# Minibinder variants against a DUF2203 domain-containing protein

The target is a bacterial DUF2203 domain-containing protein.

Target sequence: MGSPQDPRVFSLAEARTLFPLVRGITARTADELAPVQRQLKVLPRRSPELQAAEQRYQAIVGAWVNKMRRLGLVVKGLWLVDFDTGDGYLCWKYPELKLGHYHGYDEGFAGRRPLDEVLETQDPDWARY

Starting binder: MKEFVERFLEVLGDAIRNGLSDDELLDFFDDFIKDKESFGEKKQAKFFKKFKKKFEKLIEASR

The two are predicted to dock like this:
């Protein structure tokens, strides 16, 4: 019983070091998914080809979710992941270039703020490494 | 440079403990190097290219 993955808490430096891999995996996955998404838009609703495309879509997305979770990230949606800092989340959504936003545990994506503002105003423990 | 290496090793170690494959670990090197190149940090990119080669030899030797 029990997950082999422990909850992962990141310092800012750790998150920034891992971030290029997160971005790379996500970008490659989005590229793989693009032709499948195009098929879903044009195929007839009751065709066997649509059903196959839906299955491929789910498989590609599922693999991405699994990879993000193995890296210790919280997946909030496509392509939205959070790095847990112990008091909130460093928040990233593809295709944002940088890991540049933060929100509290109860604030969600809509409440996220620019990371620079958080660093200037709060001097958080997770940013001191 | 020393601080970046220590941080990278910590993250790499965590990835190994979490069961990432050798190919996924090499992707980590490649994506990190590309990131440094994209921000014009050529000395760091060059250093980590050499580091990747040493890591590849370590993987092959542990086979």
């Amino acid at each position: 019983m029990g997950s082999p993955q422990d909850p992962r808490v990141f310092s800012l430096a750790e998150a920034r070091t891992l971030f290029p891999l997160v971005r790379g995996i996500t970008a490659r996955t989005a590229d793989e998914l693009a032709p499948v998404q195009r098929q879903l838009k044009v195929l007839p609703r009751r065709s066997p080809e649509l059903q196959a495309a839906e299955q491929r879509y789910q498989a590609i997305v599922g693999a991405w979710v699994n990879k993000m979770r193995r890296l210790g990230l919280v997946v909030k949606g496509l392509w939205l992941v959070d790095f847990d800092t112990g008091d909130g989340y460093l928040c990233w959504k593809y295709p944002e270039l940088k890991l540049g936003h933060y929100h509290g545990y109860d604030e969600g994506f809509a409440g996220r703020r620019p990371l620079d503002e958080v660093l200037e105003t709060q001097d958080p423990d997770w940013a001191r490494y | 440079m020393k601080e970046f290496v220590e941080r990278f090793l910590e993250v790499l170690g965590d990835a190994i403990r979490n069961g990432l494959s050798d190919d996924e670990l090499l992707d980590f090197f490649d994506d990190f190097i590309k990131d440094k190149e994209s921000f014009g940090e050529k000395k760091q990119a060059k250093f980590f290219k050499k580091f990747k080669k040493k890591f590849e030899k370590l993987i092959e030797a542990s086979r």

All structures and effects on binding are a model's predictions, plausible guesses rather than measurements.

## 1. R7T

In the starting design, the first baseline, binder Arg7 on helix 1 lies against target Ala13, Glu14 and Thr17. Predicted standing of R7T: it far outperforms the baseline.

Thr7 keeps target Ala13 and Glu14 and lets go of Thr17. A compact side chain probably fits this close approach to the target helix better than a long, flexible arginine. R7T is carried forward.

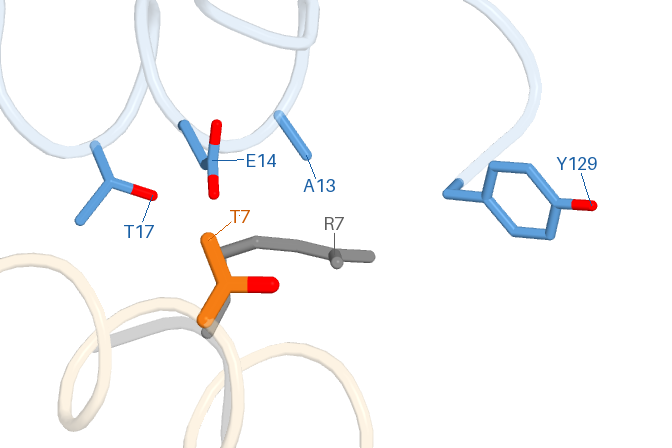
R7T beside target Ala13, Glu14, Thr17 and Tyr129, with the old side chain gray, the new one orange and target residues blue. In every panel, a dashed line is a polar contact in that particular model; some don't hold up in repeat predictions, and the text doesn't count them.

## 2. V11Q+D27L

Binder Val11 on helix 1 touches target Glu14, Thr17 and Leu18, while binder Asp27 on helix 2 forms a salt bridge with target Arg28. V11Q+D27L yields a binder expected to grip the target far less firmly than the baseline.

Gln11 hydrogen-bonds to the backbone of target Glu14 but loses Leu18. Leu27 touches target Arg28 without pairing with its charge. Lost hydrophobic contact, the lost salt bridge or both could be responsible. Neither mutation is kept.

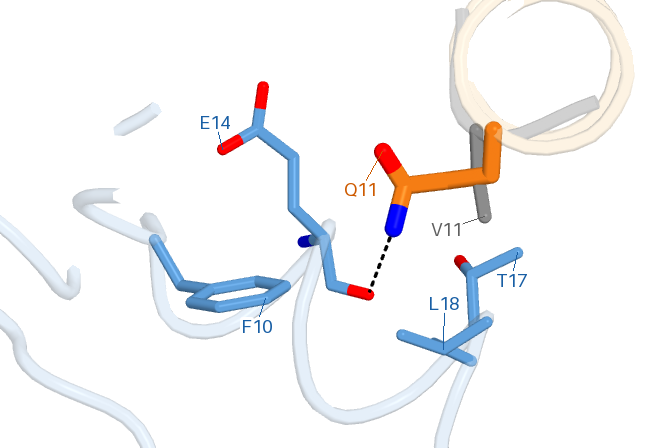
V11Q with target Phe10, Glu14, Thr17 and Leu18.

## 3. D27E+F51L

Binder Asp27 pairs with target Arg28, and binder Phe51 on helix 3 has no lasting target contact. Predicted affinity for D27E+F51L: no clear departure from the baseline.

Glu27 preserves the salt bridge and also reaches target Leu21, while Leu51 stays out of the interface. Either acid seems to serve at position 27. The baseline stands.

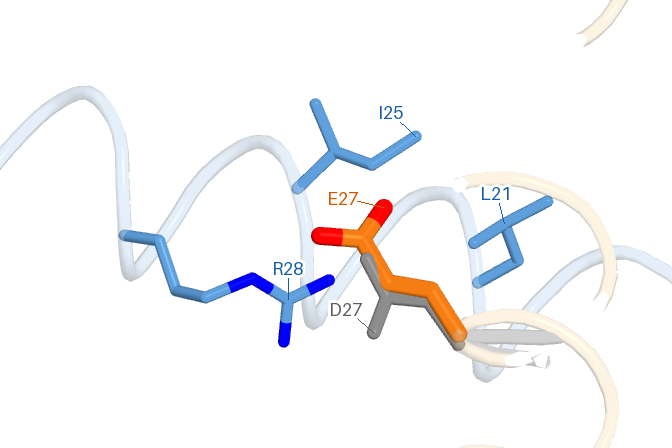
D27E with target Leu21, Ile25 and Arg28.

## 4. F4V+E10K

On binder helix 1, Phe4 makes no consistent target contact, and Glu10 sits near the like charge of target Glu14. Against the baseline, the F4V+E10K variant wins on computed affinity.

Lys10 rests against target Glu14 and forms a salt bridge with it, while Val4 remains off the interface. Turning repulsion into attraction is the likeliest explanation, although the mutations are not tested separately. Both join R7T in the baseline.

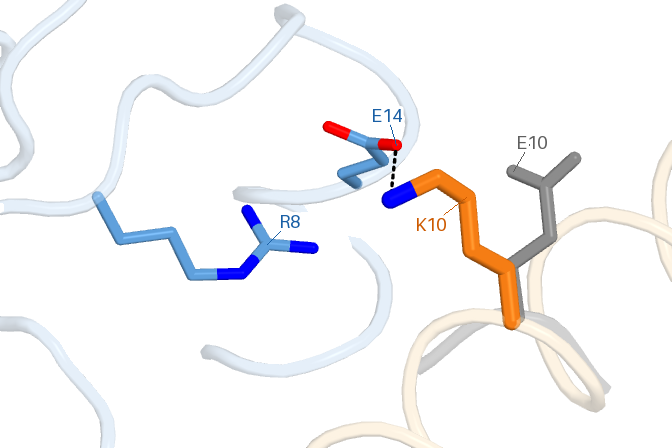
E10K with target Arg8 and Glu14.

## 5. T7R+F28W

Binder Thr7 touches target Ala13 and Glu14, and binder Phe28 on helix 2 covers target Thr17, Leu18 and Leu21. In the model, T7R+F28W appears strongly detrimental to binding.

Arg7 regains target Thr17, and binder Lys10 stops resting against target Glu14. Trp28 hydrogen-bonds to the backbone of target Thr17 but loses Leu18. Given variant 1, arginine could explain the decline by itself, so the effect of tryptophan is uncertain. Both are dropped.

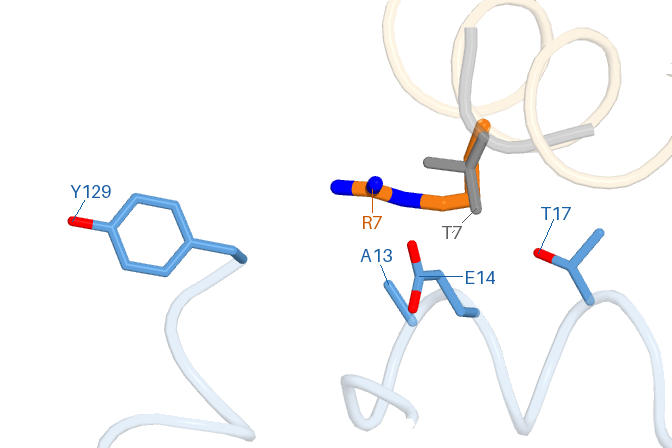
T7R with target Ala13, Glu14, Thr17 and Tyr129.

## 6. N18Y+F28V

Binder Asn18, at the end of helix 1, only grazes target Gln5 and Arg70. Binder Phe28 lies over target Thr17, Leu18 and Leu21. Flag on N18Y+F28V: large predicted affinity loss.

The model cannot place this binder reliably, so there are no new contacts to interpret. Valine may be too small to cover the target's leucines, but the bulky tyrosine could also contribute. The baseline is unchanged.

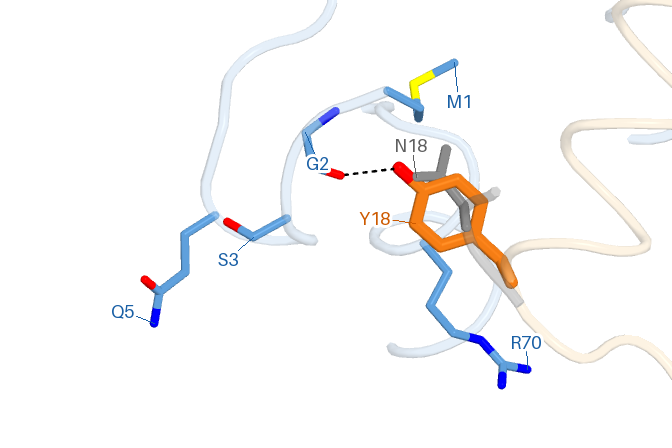
N18Y with target Met1, Gly2, Ser3, Gln5 and Arg70.

## 7. N18D+L20W

Binder Asn18 brushes target Gln5 and Arg70, and Leu20, in the binder loop that follows, meets target Leu71. Predicted standing of N18D+L20W: it falls far below the baseline.

No dependable binding geometry emerges. Tryptophan may crowd a site suited to leucine, or the new charge at position 18 may be unfavorable. Neither mutation is retained.

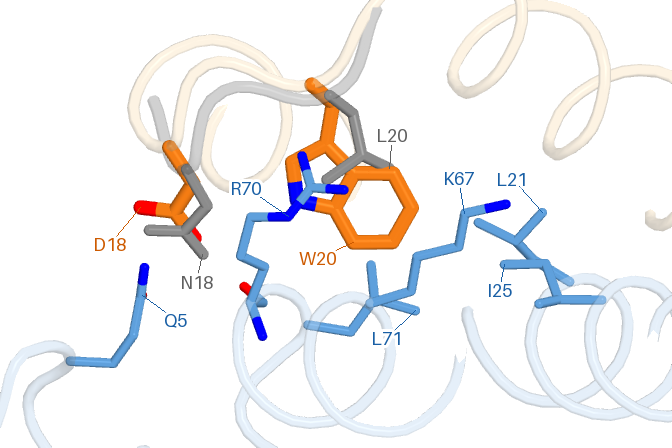
N18D+L20W laid onto the baseline's pose, with target Gln5, Leu21, Ile25, Lys67, Arg70 and Leu71.

## 8. N18W+D31I

Binder Asn18 has only glancing contact with target Gln5 and Arg70. Binder Asp31 on helix 2 touches target Pro20 and Leu21 and forms a salt bridge with Arg28. N18W+D31I yields a binder predicted to hold the target much less firmly than the baseline.

Trp18 spreads over target Pro4, Gln5, Asp6 and Arg70. Ile31 keeps the packing but not the salt bridge. Elsewhere, binder Asp14 settles against target Arg8, and binder Phe8 loses target Thr17. Tryptophan may be shifting helix 1 in exchange for contacts with a probably flexible target terminus, though its effect is not isolated. The baseline stays.

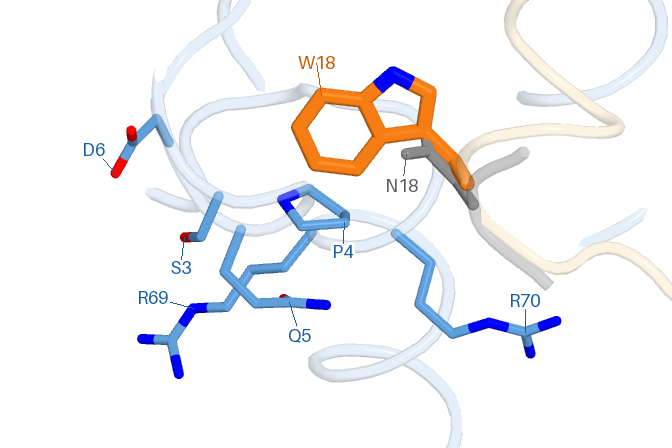
N18W with target Pro4, Gln5, Asp6 and Arg70.

## 9. T7G

Binder Thr7 sits against target Ala13 and Glu14. Predicted affinity for T7G: a steep decline from the baseline.

Gly7 scarcely reaches target Thr17, and binder Phe8 loses its contact with that residue. Removing the side chain likely costs packing, and glycine may also loosen the helix. Thr7 stays.

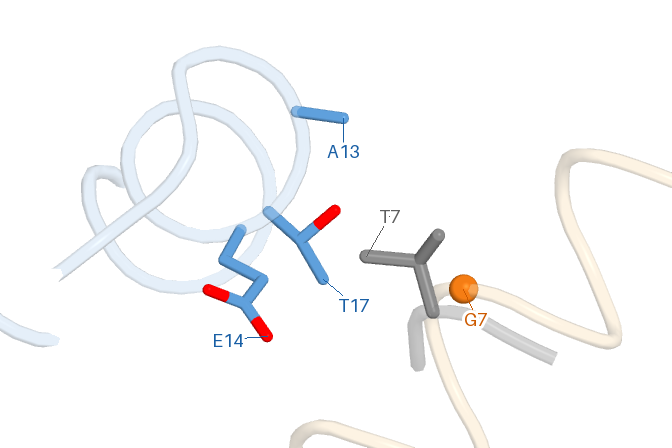
T7G with target Ala13, Glu14 and Thr17.

## 10. L20T+E24D

Binder Leu20 contacts target Leu71, and binder Glu24 on helix 2 forms a salt bridge with target Arg70. Against the baseline, the L20T+E24D variant loses on modelled affinity.

Thr20 touches target Leu21 instead, while Asp24 meets target Ile25 and pairs with Arg28 and Lys67. Nearby contacts shift too, with binder Asp31 losing target Leu21. The shorter side chains find new partners, but these apparently do not make up for target Arg70 and Leu71. Both mutations are set aside.

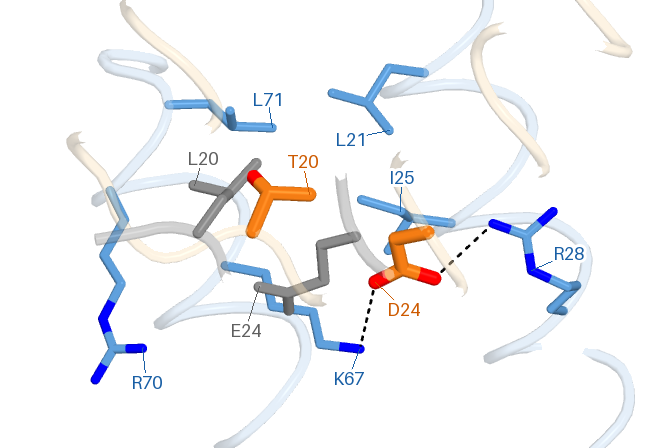
L20T+E24D with target Leu21, Ile25, Arg28, Lys67, Arg70 and Leu71.

## 11. D31E

Binder Asp31 lies on target Pro20 and Leu21 and pairs with Arg28. D31E appears inconsequential for predicted binding.

Glu31 keeps the same partners, and binder Asp27 gains contact with target Leu21. The site seems to have room for a longer side chain without rewarding it. The baseline keeps Asp31.

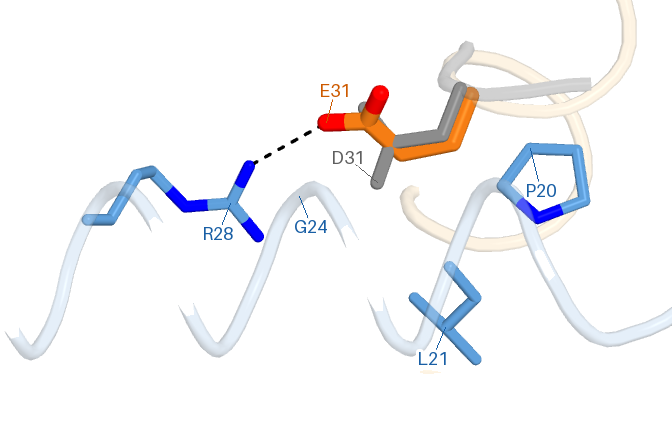
D31E with target Pro20, Leu21, Gly24 and Arg28.

## 12. E24W

Binder Glu24 pairs with the positive charge of target Arg70. Flag on E24W: large computed affinity loss.

The model finds no convincing bound arrangement. Tryptophan removes the acid and adds a large ring, so lost attraction and crowding are both plausible causes. Glu24 is retained.

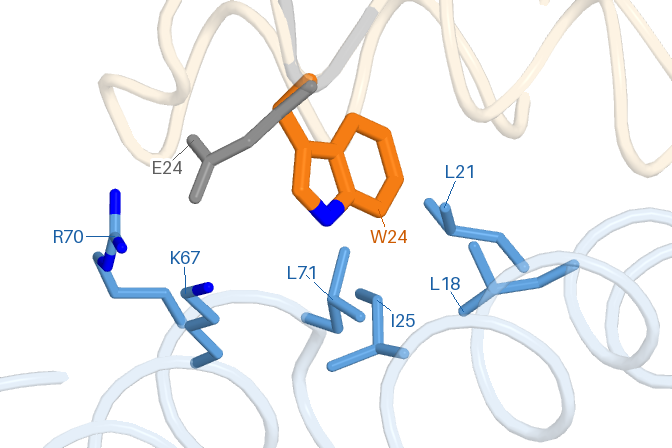
E24W laid onto the baseline's pose, with target Leu18, Leu21, Ile25, Lys67, Arg70 and Leu71.

## 13. T7Y

Binder Thr7 contacts target Ala13 and Glu14. Predicted standing of T7Y: it underperforms the baseline.

Tyr7 keeps those partners and adds target Thr17 and Tyr129, but binder Phe28 loses target Leu18. The ring may gain its contacts at the expense of the central hydrophobic fit. It is not carried forward.

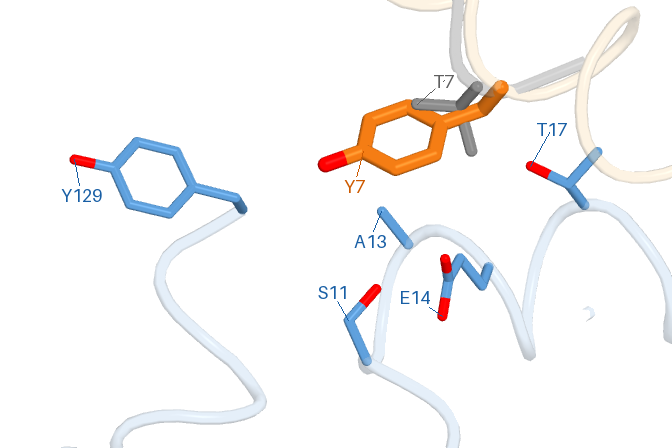
T7Y with target Ser11, Ala13, Glu14, Thr17 and Tyr129.

## 14. D14E

Binder Asp14 on helix 1 forms a salt bridge with Arg8 in a target loop. D14E yields a binder expected to grip about as firmly as the baseline.

The new glutamate touches target Arg8 without forming the bridge. This suggests that the exact pairing matters little, or that packing compensates. Asp14 remains.

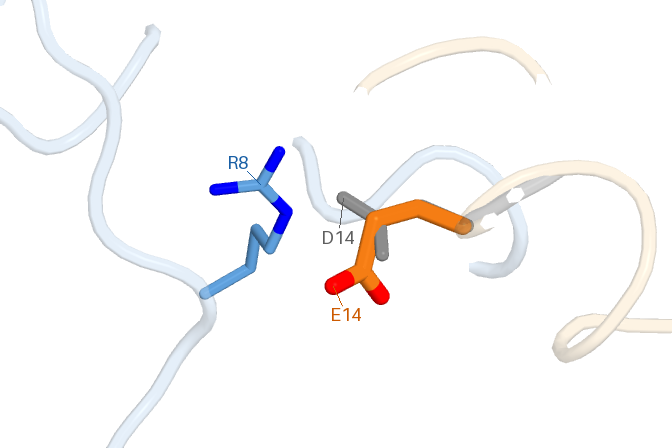
D14E with target Arg8.

## 15. D31K+D35E

Binder Asp31 touches target Pro20 and Leu21 and pairs with Arg28. A turn further along helix 2, binder Asp35 touches target Pro20 and pairs with Arg23. Predicted affinity for D31K+D35E: essentially level with the baseline.

Glu35 preserves the contacts of the aspartate. Lys31 keeps its packing but brings a positive charge near target Arg28, and binder Asp27 gains target Leu21. Charge at position 31 seems unimportant, unless Glu35 masks a penalty. Neither mutation is adopted.

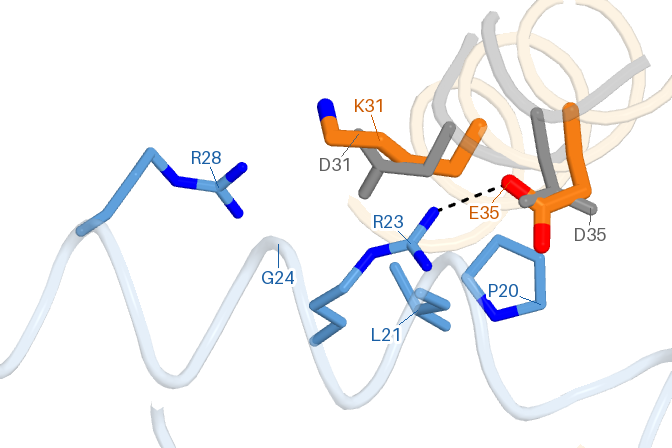
D31K+D35E with target Pro20, Leu21, Arg23, Gly24 and Arg28.

## 16. T7R+D14E

Binder Thr7 meets target Ala13 and Glu14, and binder Asp14 pairs with target Arg8. Against the baseline, the T7R+D14E variant loses heavily on predicted affinity.

Arg7 extends to target Thr17, and binder Lys10 again loses its packing against target Glu14. The glutamate at binder position 14 behaves as it does in variant 14, where it is neutral, so arginine is the probable cause. The baseline holds.

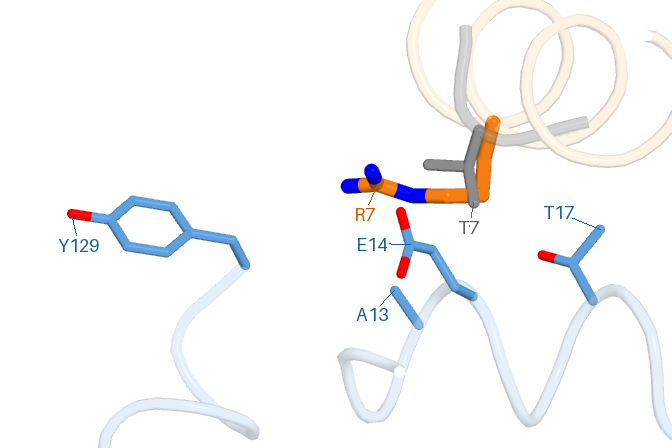
T7R with target Ala13, Glu14, Thr17 and Tyr129.

## 17. T7L

Binder Thr7 rests on target Ala13 and Glu14. In the model, T7L appears detrimental to binding.

Leu7 retains only target Ala13. Leucine generally favors helices more than threonine does, so the decline probably reflects a poorer fit of its larger, nonpolar side chain beside target Glu14. Thr7 is kept.

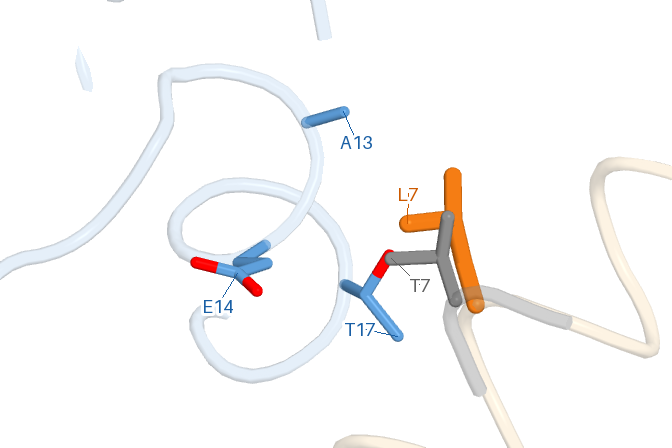
T7L with target Ala13, Glu14 and Thr17.

## 18. D31S

Binder Asp31 contacts target Pro20 and Leu21 and bridges to Arg28. Flag on D31S: little or no change in computed affinity.

Ser31 keeps the packing without the salt bridge, and binder Asp27 gains target Leu21. The bridge therefore looks dispensable, which makes its loss an unlikely explanation for variant 8. The baseline is unchanged.

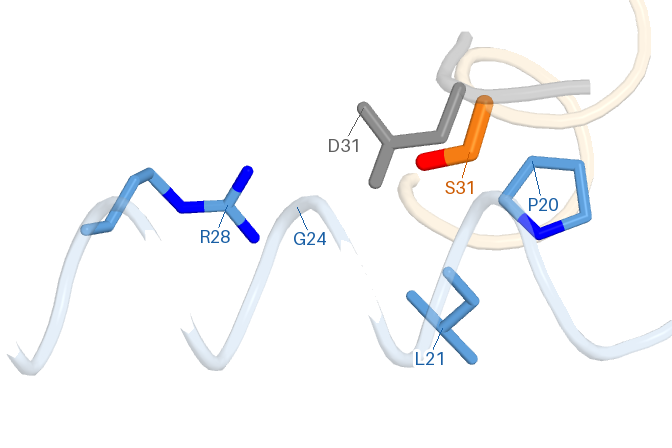
D31S with target Pro20, Leu21, Gly24 and Arg28.

## 19. F8R

Binder Phe8 on helix 1 leans on target Thr17. Predicted standing of F8R: it falls far short of the baseline.

The bound position becomes too uncertain to assign contacts. Phenylalanine may support the binder's own helix packing as well as the interface, a role that a charged arginine would fill poorly. Phe8 stays.

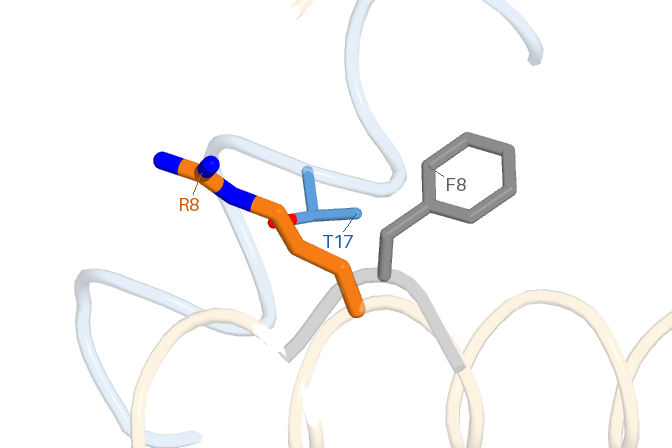
F8R with target Thr17.

## The best design and what the target favors

Variant 4, carrying F4V+R7T+E10K, is the best overall. It has a confidently modelled interface and is predicted to bind far better than the start.

Final binder: MKEVVETFLKVLGDAIRNGLSDDELLDFFDDFIKDKESFGEKKQAKFFKKFKKKFEKLIEASR

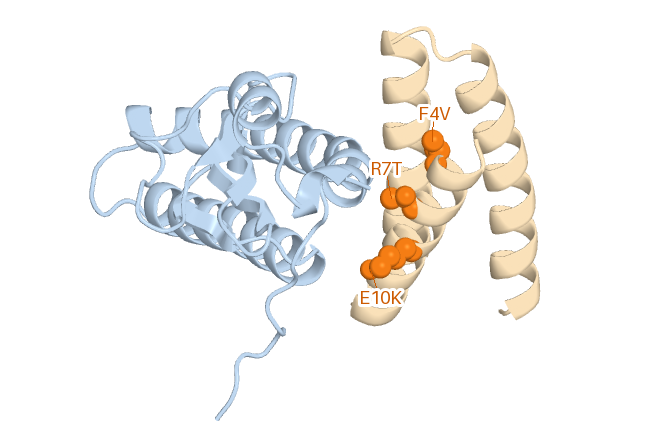
The whole final complex, with the target pale blue, the binder pale orange and the side chains of F4V+R7T+E10K as orange spheres.

The predictions favor a hydrophobic center, with binder Phe8, Val11, Phe28 and Phe32 over the patch formed by target Thr17, Leu18 and Leu21, and binder Leu20 against target Leu71. Every variant that alters this group fares worse, although only Phe8 is changed alone and Phe32 is untested. At binder position 7, facing target Ala13 and Glu14, they favor compact threonine. Leucine and tyrosine are worse, and arginine and glycine are far worse.

Around this center, the predictions favor lysine at binder position 10 opposite target Glu14, a gain seen together with F4V, and glutamate at binder position 24 opposite target Arg70. Binder positions 14, 27 and 35, near target Arg8, Arg28 and Arg23 respectively, appear to accept either acid, and position 31 does not need a charge.

The changes to avoid, according to the model, are arginine at binder position 8, tryptophan at 24 and, on less direct evidence, polar replacements at 11 or 20 and large aromatics at 18. Added contacts are no guarantee of better predicted binding, especially when they disturb the fit over target Thr17 and Leu18.